The starting design is an antibody Fv set against an Imm10 family immunity protein from Enterobacterales. Every complex described here is a prediction, and effects on binding are judged from how those modelled interfaces score, not from experiment.

Target sequence: MSDMESVVRFSANFINCYTEDDVPVIGIGDDPNEPEHYIIISQFIDIDESIDESIGFQGHFFDAEVSNAISKLELNKNQLLINIKSDKMEKIKAHKIHIKIDVSKEKFQLLIEYIQNIFSQSTVVIEITNT

Starting heavy and light chains: VH: QVQLVESGGGVVQPGRSLRLSCAASGFFFQIYNMHWVRQTPDRGLEWVAIIRYEENEQFYADSVKGRFTISRDNYKNTLYLQMNSLRAEDTAVYFCARSILSRSPRVLIKYWGQGTLVTVSS VL: DIQMTQSPSTLSASVGDRVTITCRASQSISNYLAWYQQKPGKAPKLLIYKASTLQTGVPSRFSGSGSGTEFTLTISGLQPDDFVTYYCLQYDSLPTFGQGTKVEIK

Here is the predicted structure of the unmutated complex.
Amino acid sequence: MSDMESVVRFSANFINCYTEDDVPVIGIGDDPNEPEHYIIISQFIDIDESIDESIGFQGHFFDAEVSNAISKLELNKNQLLINIKSDKMEKIKAHKIHIKIDVSKEKFQLLIEYIQNIFSQSTVVIEITNT
Amino acid sequence: QVQLVESGGGVVQPGRSLRLSCAASGFFFQIYNMHWVRQTPDRGLEWVAIIRYEENEQFYADSVKGRFTISRDNYKNTLYLQMNSLRAEDTAVYFCARSILSRSPRVLIKYWGQGTLVTVSS
Amino acid sequence: DIQMTQSPSTLSASVGDRVTITCRASQSISNYLAWYQQKPGKAPKLLIYKASTLQTGVPSRFSGSGSGTEFTLTISGLQPDDFVTYYCLQYDSLPTFGQGTKVEIK
């Protein structure tokens, strides 16, 4: 079985970033109330694990949260590209996620802040441009 | 912010069924464990059931096991409790409740709805 | 199956008093104990978790202590709004509540 064709693509007009009980959360999707397509990234700081293992990933296209799933994240004002680690591709059912983003400048800046906060001490390659 | 609004309570005869709903808003419903908790004046608070966000695992108090079913619809942000074979002792206010965001199997209940009254009587 | 025994069932006190409420677990629950306050006709409100950690926004007159099988909630300097019902909850396994303690004005 080859994963080279396993790209999840959707458009997002909703970004919500919040921190609850010291857990930062990024939610990105196509509807603020009843999203059909979405991803969620969370960092569970209250566990005694490496930073990479503390980062959880969920999406509409797979059943359960997967830790330490992301190898690379590229963000610009028009899109978010996420590369999945090879050993996590089977659980996530994708090797890349490509999200077209259409949100306010304020929501985009908040997303940058949260990505930098969650991933700053991780091994994930982060590329943010056109800020 | 976090809002949980229960509905579907009412008066039913013993042996009948009732379905409770809980509409959730103000948070990403998909990533939280959800509970039902009930209360009577003489027995106080009693935990009823949990449905975990991860793998949708369900666990029940012994008093309701086999009769009640907890479920969720992550698209509609709604928690359900299907109550079958109702008994007089099931008469209570039923609260929808949400855990903290945690990977721990030891999940703390933090937020509660206003409750909906279920009365089981002839 | 972990049973929680909460005492007293009813407690009479005056504004300004210091009161304690006790919960005892049938087996060790480490520090996985929470305390809730409930006003009449309202949902419970989380006060304390992990036996002694105060929830954000809860007044400092509330404090908790204990580990293993014996736990206490202390209210120092009772205020008029504190004359309500309190419950403990263990969450080391599937949750179980204590029977509740009603704090009444003397």

Numbering runs sequentially along each chain and follows no antibody scheme. The heavy chain makes the contacts, with no light-chain residue steadily involved. Its CDR-H1 lies across target strands that carry Tyr18, Val25 and Ile40. CDR-H2 reaches target Gln58 and Glu65, while CDR-H3 covers target Val23 and Phe44 and brings positive charges to Glu20, Asp21 and Glu65. Each mutant is compared with the parent sequence, meaning the best design up to that point.

## Heavy-chain F27D and R103S

Heavy-chain Phe27, in CDR-H1, has no steady contact with the target. Arg103, in CDR-H3, lies against target Phe44, forms a salt bridge with Glu65, and hydrogen bonds to Ser67 and the backbone of Glu53.

The double mutant scores far below the parent sequence and is dropped. No reliable pose emerges. Serine lacks the reach and charge of arginine, and aspartate adds negative charge near an acidic target, so either mutation could be responsible.

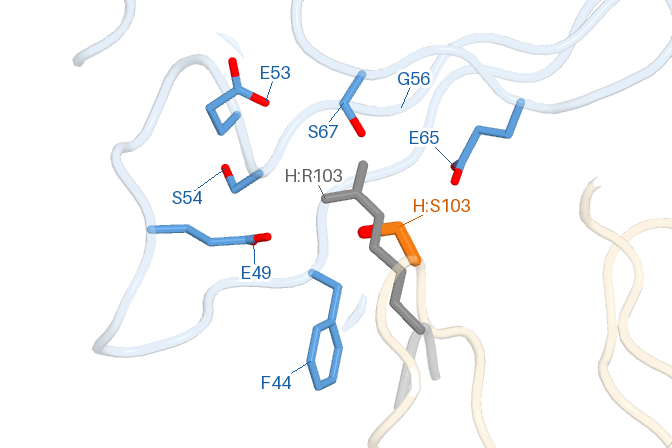
Heavy-chain R103S near target Phe44, Glu53, Glu65 and Ser67, with the old side chain in gray, the new one in orange and target residues in blue. In every panel, a dashed line is a polar contact in that particular model; the text follows the consensus of the predictions, so the two can differ.

## Heavy-chain R103A

Here heavy-chain Arg103 alone is changed, exchanging the side chain that spans target Phe44, Glu53, Glu65 and Ser67 for a methyl group.

This mutation is predicted to impair binding severely, and the parent sequence stays. The complex again cannot be placed with confidence. Arginine probably serves two purposes, with its aliphatic stem covering an aromatic ring and its charged tip meeting a carboxylate. Neither alanine nor serine can do both.

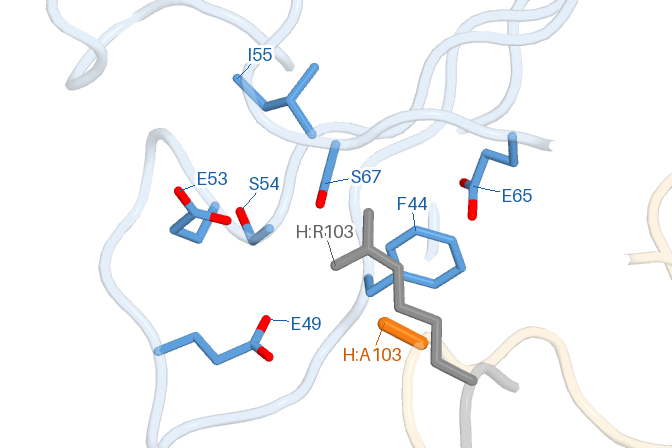
Heavy-chain R103A with target Phe44, Glu49, Glu53, Glu65 and Ser67.

## Heavy-chain R98Y and Y111F

Both positions belong to CDR-H3. Heavy-chain Arg98 forms a salt bridge with target Glu20, which heavy-chain Tyr111 only grazes.

The calculation strongly disfavors the pair, so neither is kept. With no dependable pose to inspect, the lost salt bridge is the natural suspect, although removing the Tyr111 hydroxyl may also matter.

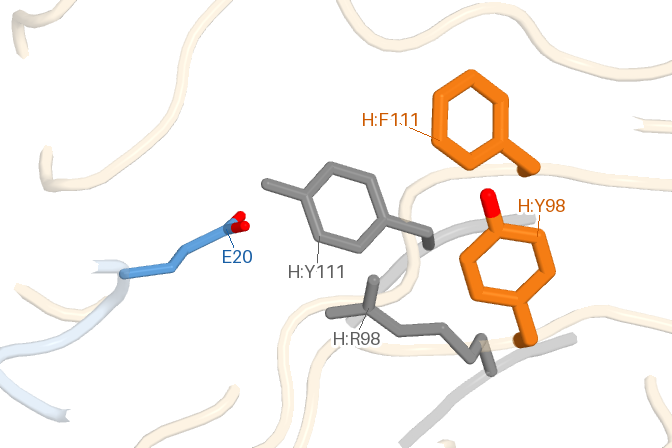
Heavy-chain R98Y and Y111F beside target Glu20.

## Heavy-chain Q30A and Y32H

In CDR-H1, heavy-chain Gln30 rests on target Tyr38 and Ile40. Heavy-chain Tyr32 hydrogen bonds to target Tyr18 and Glu20 and also packs against Glu20.

The modelled interface deteriorates, and the parent sequence is retained. Ala30 merely brushes target Gln58, and His32 hardly reaches Glu20. Both replacements are shorter and seem unable to span the gap to the strands, but their separate costs are unknown.

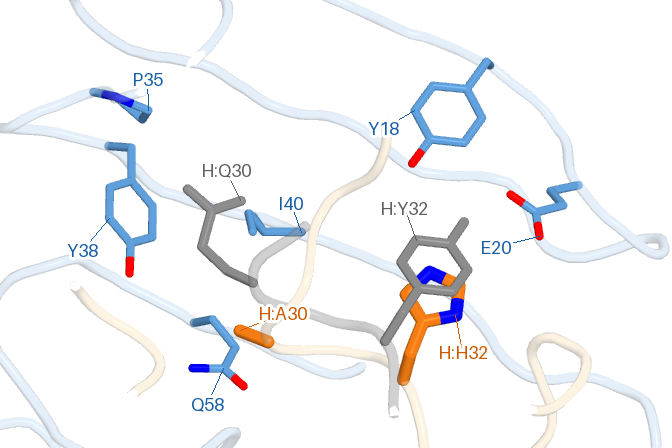
Heavy-chain Q30A and Y32H with target Tyr18, Glu20, Tyr38, Ile40 and Gln58.

## Heavy-chain F28Y and Q30Y

Heavy-chain Phe28 covers a broad patch of target strands formed by Phe14, Asn16, Tyr18, Val25, Gly27 and Ile40. Its neighbor Gln30 touches target Tyr38 and Ile40.

This mutant comes out behind in the prediction and is set aside. Tyr28 keeps target Phe14, Gly27 and Ile40 and adds Pro35, but leaves Asn16, Tyr18 and Val25. Tyr30 retains only Tyr38. Heavy-chain Ile31 also loses target Val25, and heavy-chain Tyr32 stops packing on Glu20. Together, the larger side chains may push the loop out of its seat.

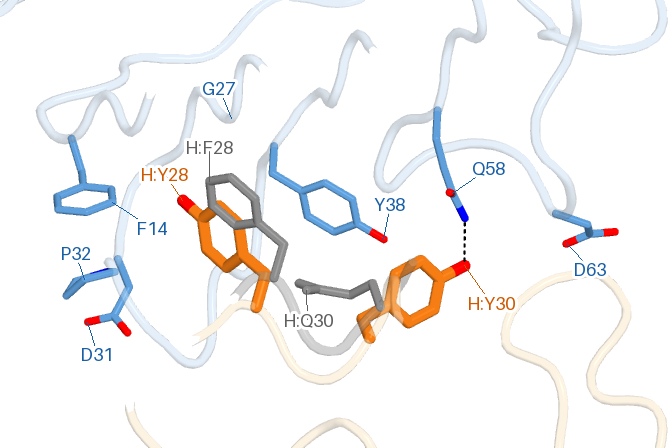
Heavy-chain F28Y and Q30Y with target Phe14, Gly27, Tyr38 and Gln58.

## Heavy-chain I100T and L101F

Within CDR-H3, heavy-chain Ile100 leans on target Asp21, and Leu101 sits against the hydrophobic Val23 and Phe44.

The result scores below the parent sequence, which remains in place. Thr100 scarcely meets Asp21, while Phe101 keeps Val23 and Phe44 and adds Ser42. Heavy-chain Arg103 trades its bond to target Ser67 for one to the Ser54 backbone and packs on Glu65, and heavy-chain Tyr32 loses its packing on Glu20. The bulkier ring may shift the loop, though this pair cannot assign the blame.

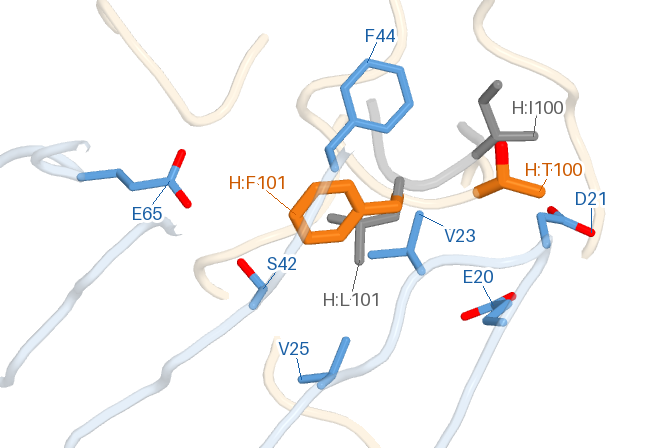
Heavy-chain L101F and I100T with target Asp21, Val23, Ser42 and Phe44.

## Heavy-chain Y53S

Heavy-chain Tyr53, in CDR-H2, packs against target Gln58 and Glu65 and hydrogen bonds to Glu65.

The prediction is essentially unchanged, and the mutation is not adopted. Ser53 makes no steady contact. Elsewhere, heavy-chain Ser102 gains a hydrogen bond to target Asp46 and heavy-chain Arg103 meets Ile47, while heavy-chain Tyr32 stops packing on Glu20. Either tyrosine contributes little overall, or the new contacts offset its loss.

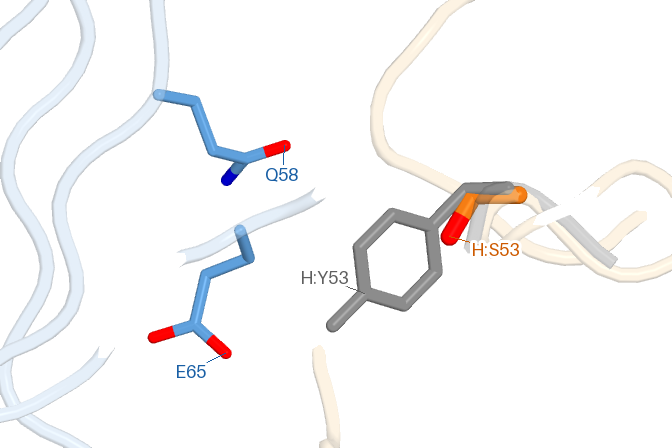
Heavy-chain Y53S beside target Gln58 and Glu65.

## Heavy-chain F27Y and R98Y

This mutant adds a hydroxyl to heavy-chain Phe27, which has no regular target partner, and replaces Arg98, the salt-bridge partner of target Glu20.

It falls far behind in the prediction and is discarded, with no trustworthy pose. Both mutants containing R98Y fare this way, which suggests that Glu20 needs the positive charge. The mutation is never tested alone, however, so this remains an inference.

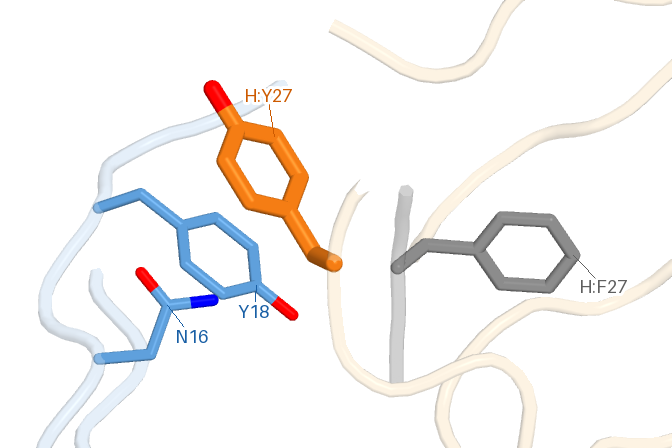
Heavy-chain F27Y near target Asn16 and Tyr18.

## Heavy-chain Y53F

Heavy-chain Tyr53 now loses only its hydroxyl. In the parent sequence it lies against target Gln58 and Glu65, with a hydrogen bond to the latter.

The modelled interface improves, and this mutant becomes the parent sequence. Phe53 packs on target Phe44 and Glu65. In CDR-H3, Leu101 gains a backbone hydrogen bond to target Asp21, Ser102 bonds to Asp46, and Arg103 touches Ile47. Since serine is neutral here and phenylalanine is favored, the tyrosine hydrogen bond looks dispensable. A ring without the hydroxyl may settle more easily beside Phe44.

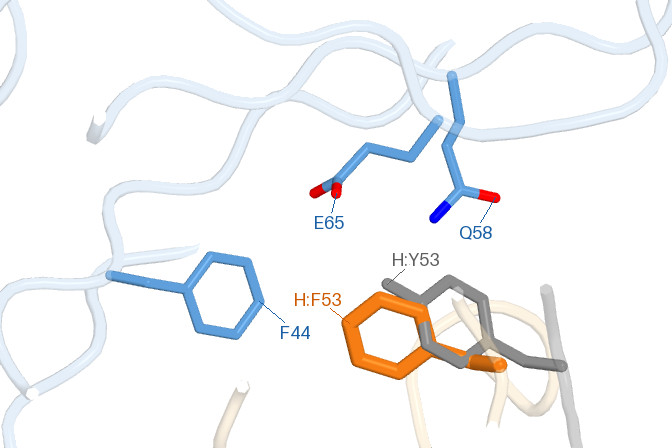
Heavy-chain Y53F with target Phe44, Gln58 and Glu65.

## Heavy-chain E55N and I100T

Heavy-chain Glu55, in CDR-H2, has no lasting target contact, and Ile100 packs on target Asp21.

The calculation favors the pair, and both mutations are carried forward. Asn55 lightly touches target Ala64, Thr100 stays against Asp21, and heavy-chain Gln30 gains hydrogen bonds to Tyr38 and, through its backbone, Gln58. Removing a negative charge near the acidic loop around target Glu65 may help. I100T also appears in the disfavored pairing with L101F, so threonine is tolerated here but has no demonstrated benefit of its own.

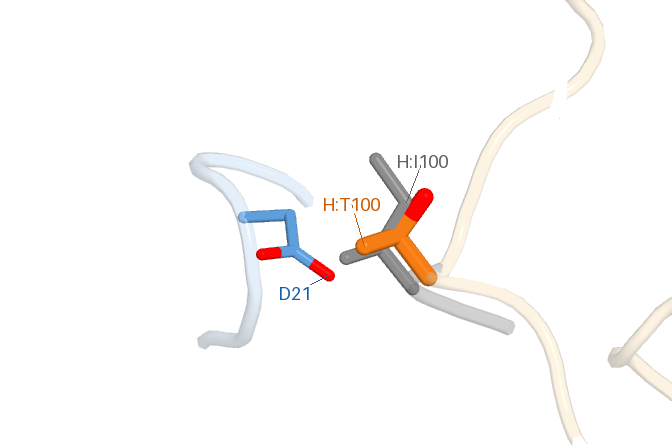
Heavy-chain I100T beside target Asp21.

## Heavy-chain F28L and I31V

Both mutations shrink hydrophobic side chains in CDR-H1. Heavy-chain Phe28 spreads over the target patch that includes Phe14, Tyr18, Val25 and Gly27, while Ile31 touches Val25 and Ile40.

The mutant scores far above the parent sequence and replaces it. Leu28 packs on target Tyr18, Val25 and Gly27 and makes a backbone hydrogen bond to Tyr18. Val31 keeps Ile40. Heavy-chain Tyr32 now packs on target Tyr18, heavy-chain Glu54 pairs backbone to backbone with Glu65, and framework Tyr75 meets Glu36, although heavy-chain Gln30 loses its bond to Tyr38.

The smaller side chains probably let the loop sit closer, consistent with the poorer result for tyrosines at positions 28 and 30. The gain belongs to the pair, as neither mutation is tested separately.

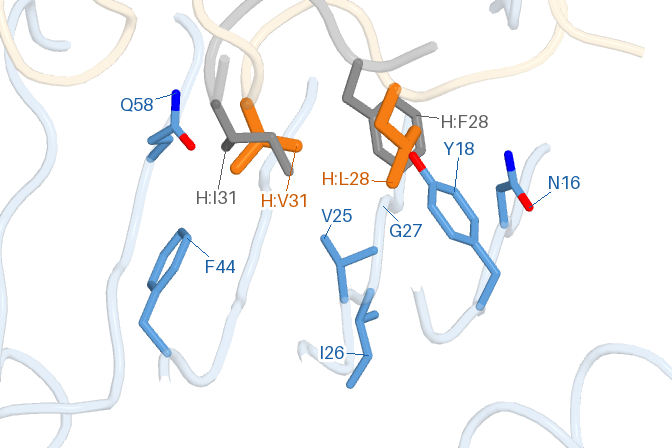
Heavy-chain F28L and I31V with target Asn16, Tyr18, Val25, Gly27 and Phe44.

## Heavy-chain R103K

In the current parent sequence, heavy-chain Arg103 lies on target Phe44, forms salt bridges with Glu49 and Glu65, and bonds to Ser67 and the Glu53 backbone.

Lysine scores about level with arginine, and the parent sequence stands. Lys103 preserves the contacts with Phe44, Glu65 and Ser67 but not those with Glu49 and Glu53, while heavy-chain Val31 picks up Phe44. Set beside alanine and serine, this suggests that length and positive charge matter more than the guanidinium group itself.

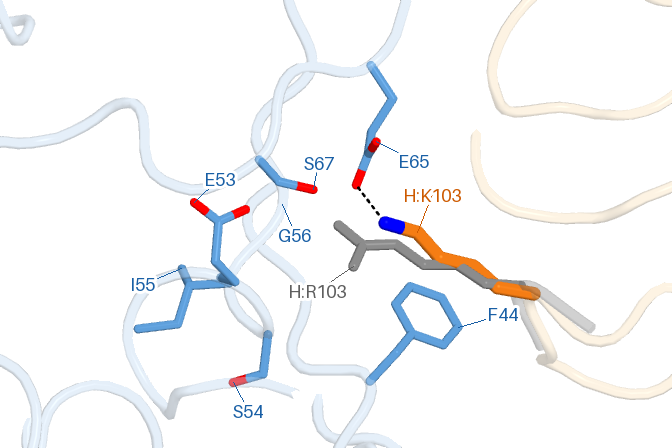
Heavy-chain R103K with target Phe44, Glu53, Glu65 and Ser67.

## Heavy-chain L101H

Heavy-chain Leu101 is nestled among target Glu20, Val23, Val25 and Phe44, with its backbone hydrogen bonded to Asp21.

Histidine is predicted to impair binding greatly and is not kept. The model gives no credible pose. A polar, rigid ring probably suits this largely hydrophobic site poorly. The earlier phenylalanine mutant, though disfavored, still docks, so polarity may cost more than ring shape.

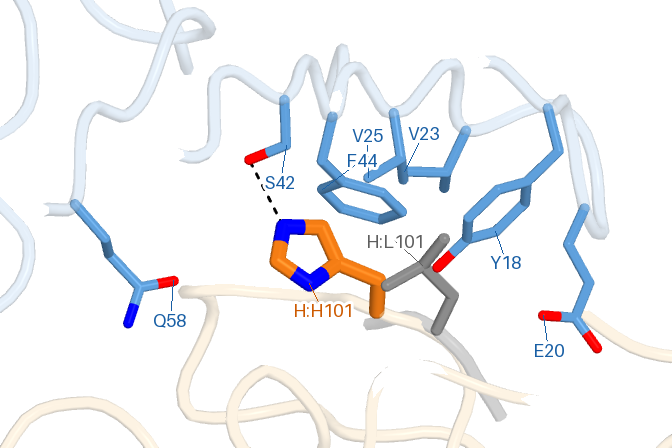
Heavy-chain L101H with target Glu20, Val23, Val25 and Phe44.

## Heavy-chain F53E and S102L

Heavy-chain Phe53 packs against target Phe44, Gln58 and Glu65, while Ser102 in CDR-H3 makes only glancing contact with Phe44.

The calculation heavily disfavors this mutant, leaving the parent sequence unchanged. No convincing pose is found. Losing the ring seems an insufficient explanation, because serine was tolerated at position 53 earlier. Repulsion between the new glutamate and target Glu65 is plausible, as is crowding by Leu102.

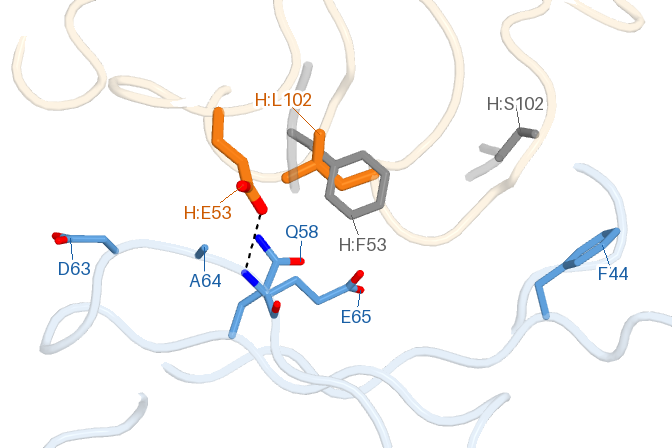
Heavy-chain F53E and S102L with target Phe44, Gln58, Asp63 and Glu65.

## The final design and what the target prefers

The best design overall carries heavy-chain F28L, I31V, Y53F, E55N and I100T. It scores far above the start, and its interface is predicted with confidence.

Final heavy and light chains: VH: QVQLVESGGGVVQPGRSLRLSCAASGFLFQVYNMHWVRQTPDRGLEWVAIIRFENNEQFYADSVKGRFTISRDNYKNTLYLQMNSLRAEDTAVYFCARSTLSRSPRVLIKYWGQGTLVTVSS VL: DIQMTQSPSTLSASVGDRVTITCRASQSISNYLAWYQQKPGKAPKLLIYKASTLQTGVPSRFSGSGSGTEFTLTISGLQPDDFVTYYCLQYDSLPTFGQGTKVEIK

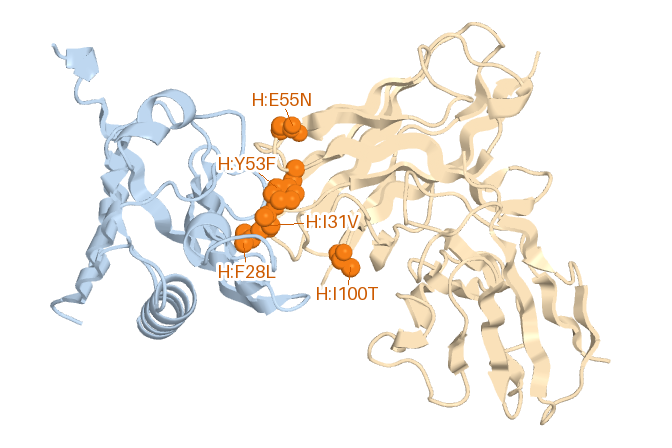
The whole final complex, with the target in pale blue, the binder in pale orange and side chains that differ from the start as orange spheres.

The predictions favor compact hydrophobic packing flanked by positive charge. On the target strands around Tyr18, Val25 and Ile40, they prefer heavy-chain Leu28 and Val31 together, with Gln30 and Tyr32 retained for reach and hydrogen bonding. Around target Val23 and Phe44, they favor leucine at heavy-chain position 101 and phenylalanine at 53. The acidic surroundings appear to need a long, positive side chain at heavy-chain position 103, either arginine or lysine, facing Glu65, and probably Arg98 facing Glu20. Heavy-chain Lys110 also pairs with target Glu20 and Asp21, but is never varied.

The clearest things to avoid are a short side chain at heavy-chain position 103 and histidine at 101. Paired mutations also argue, less directly, against extra bulk in CDR-H1, shortening Gln30 and Tyr32, replacing Arg98, and placing negative charge near target Glu65.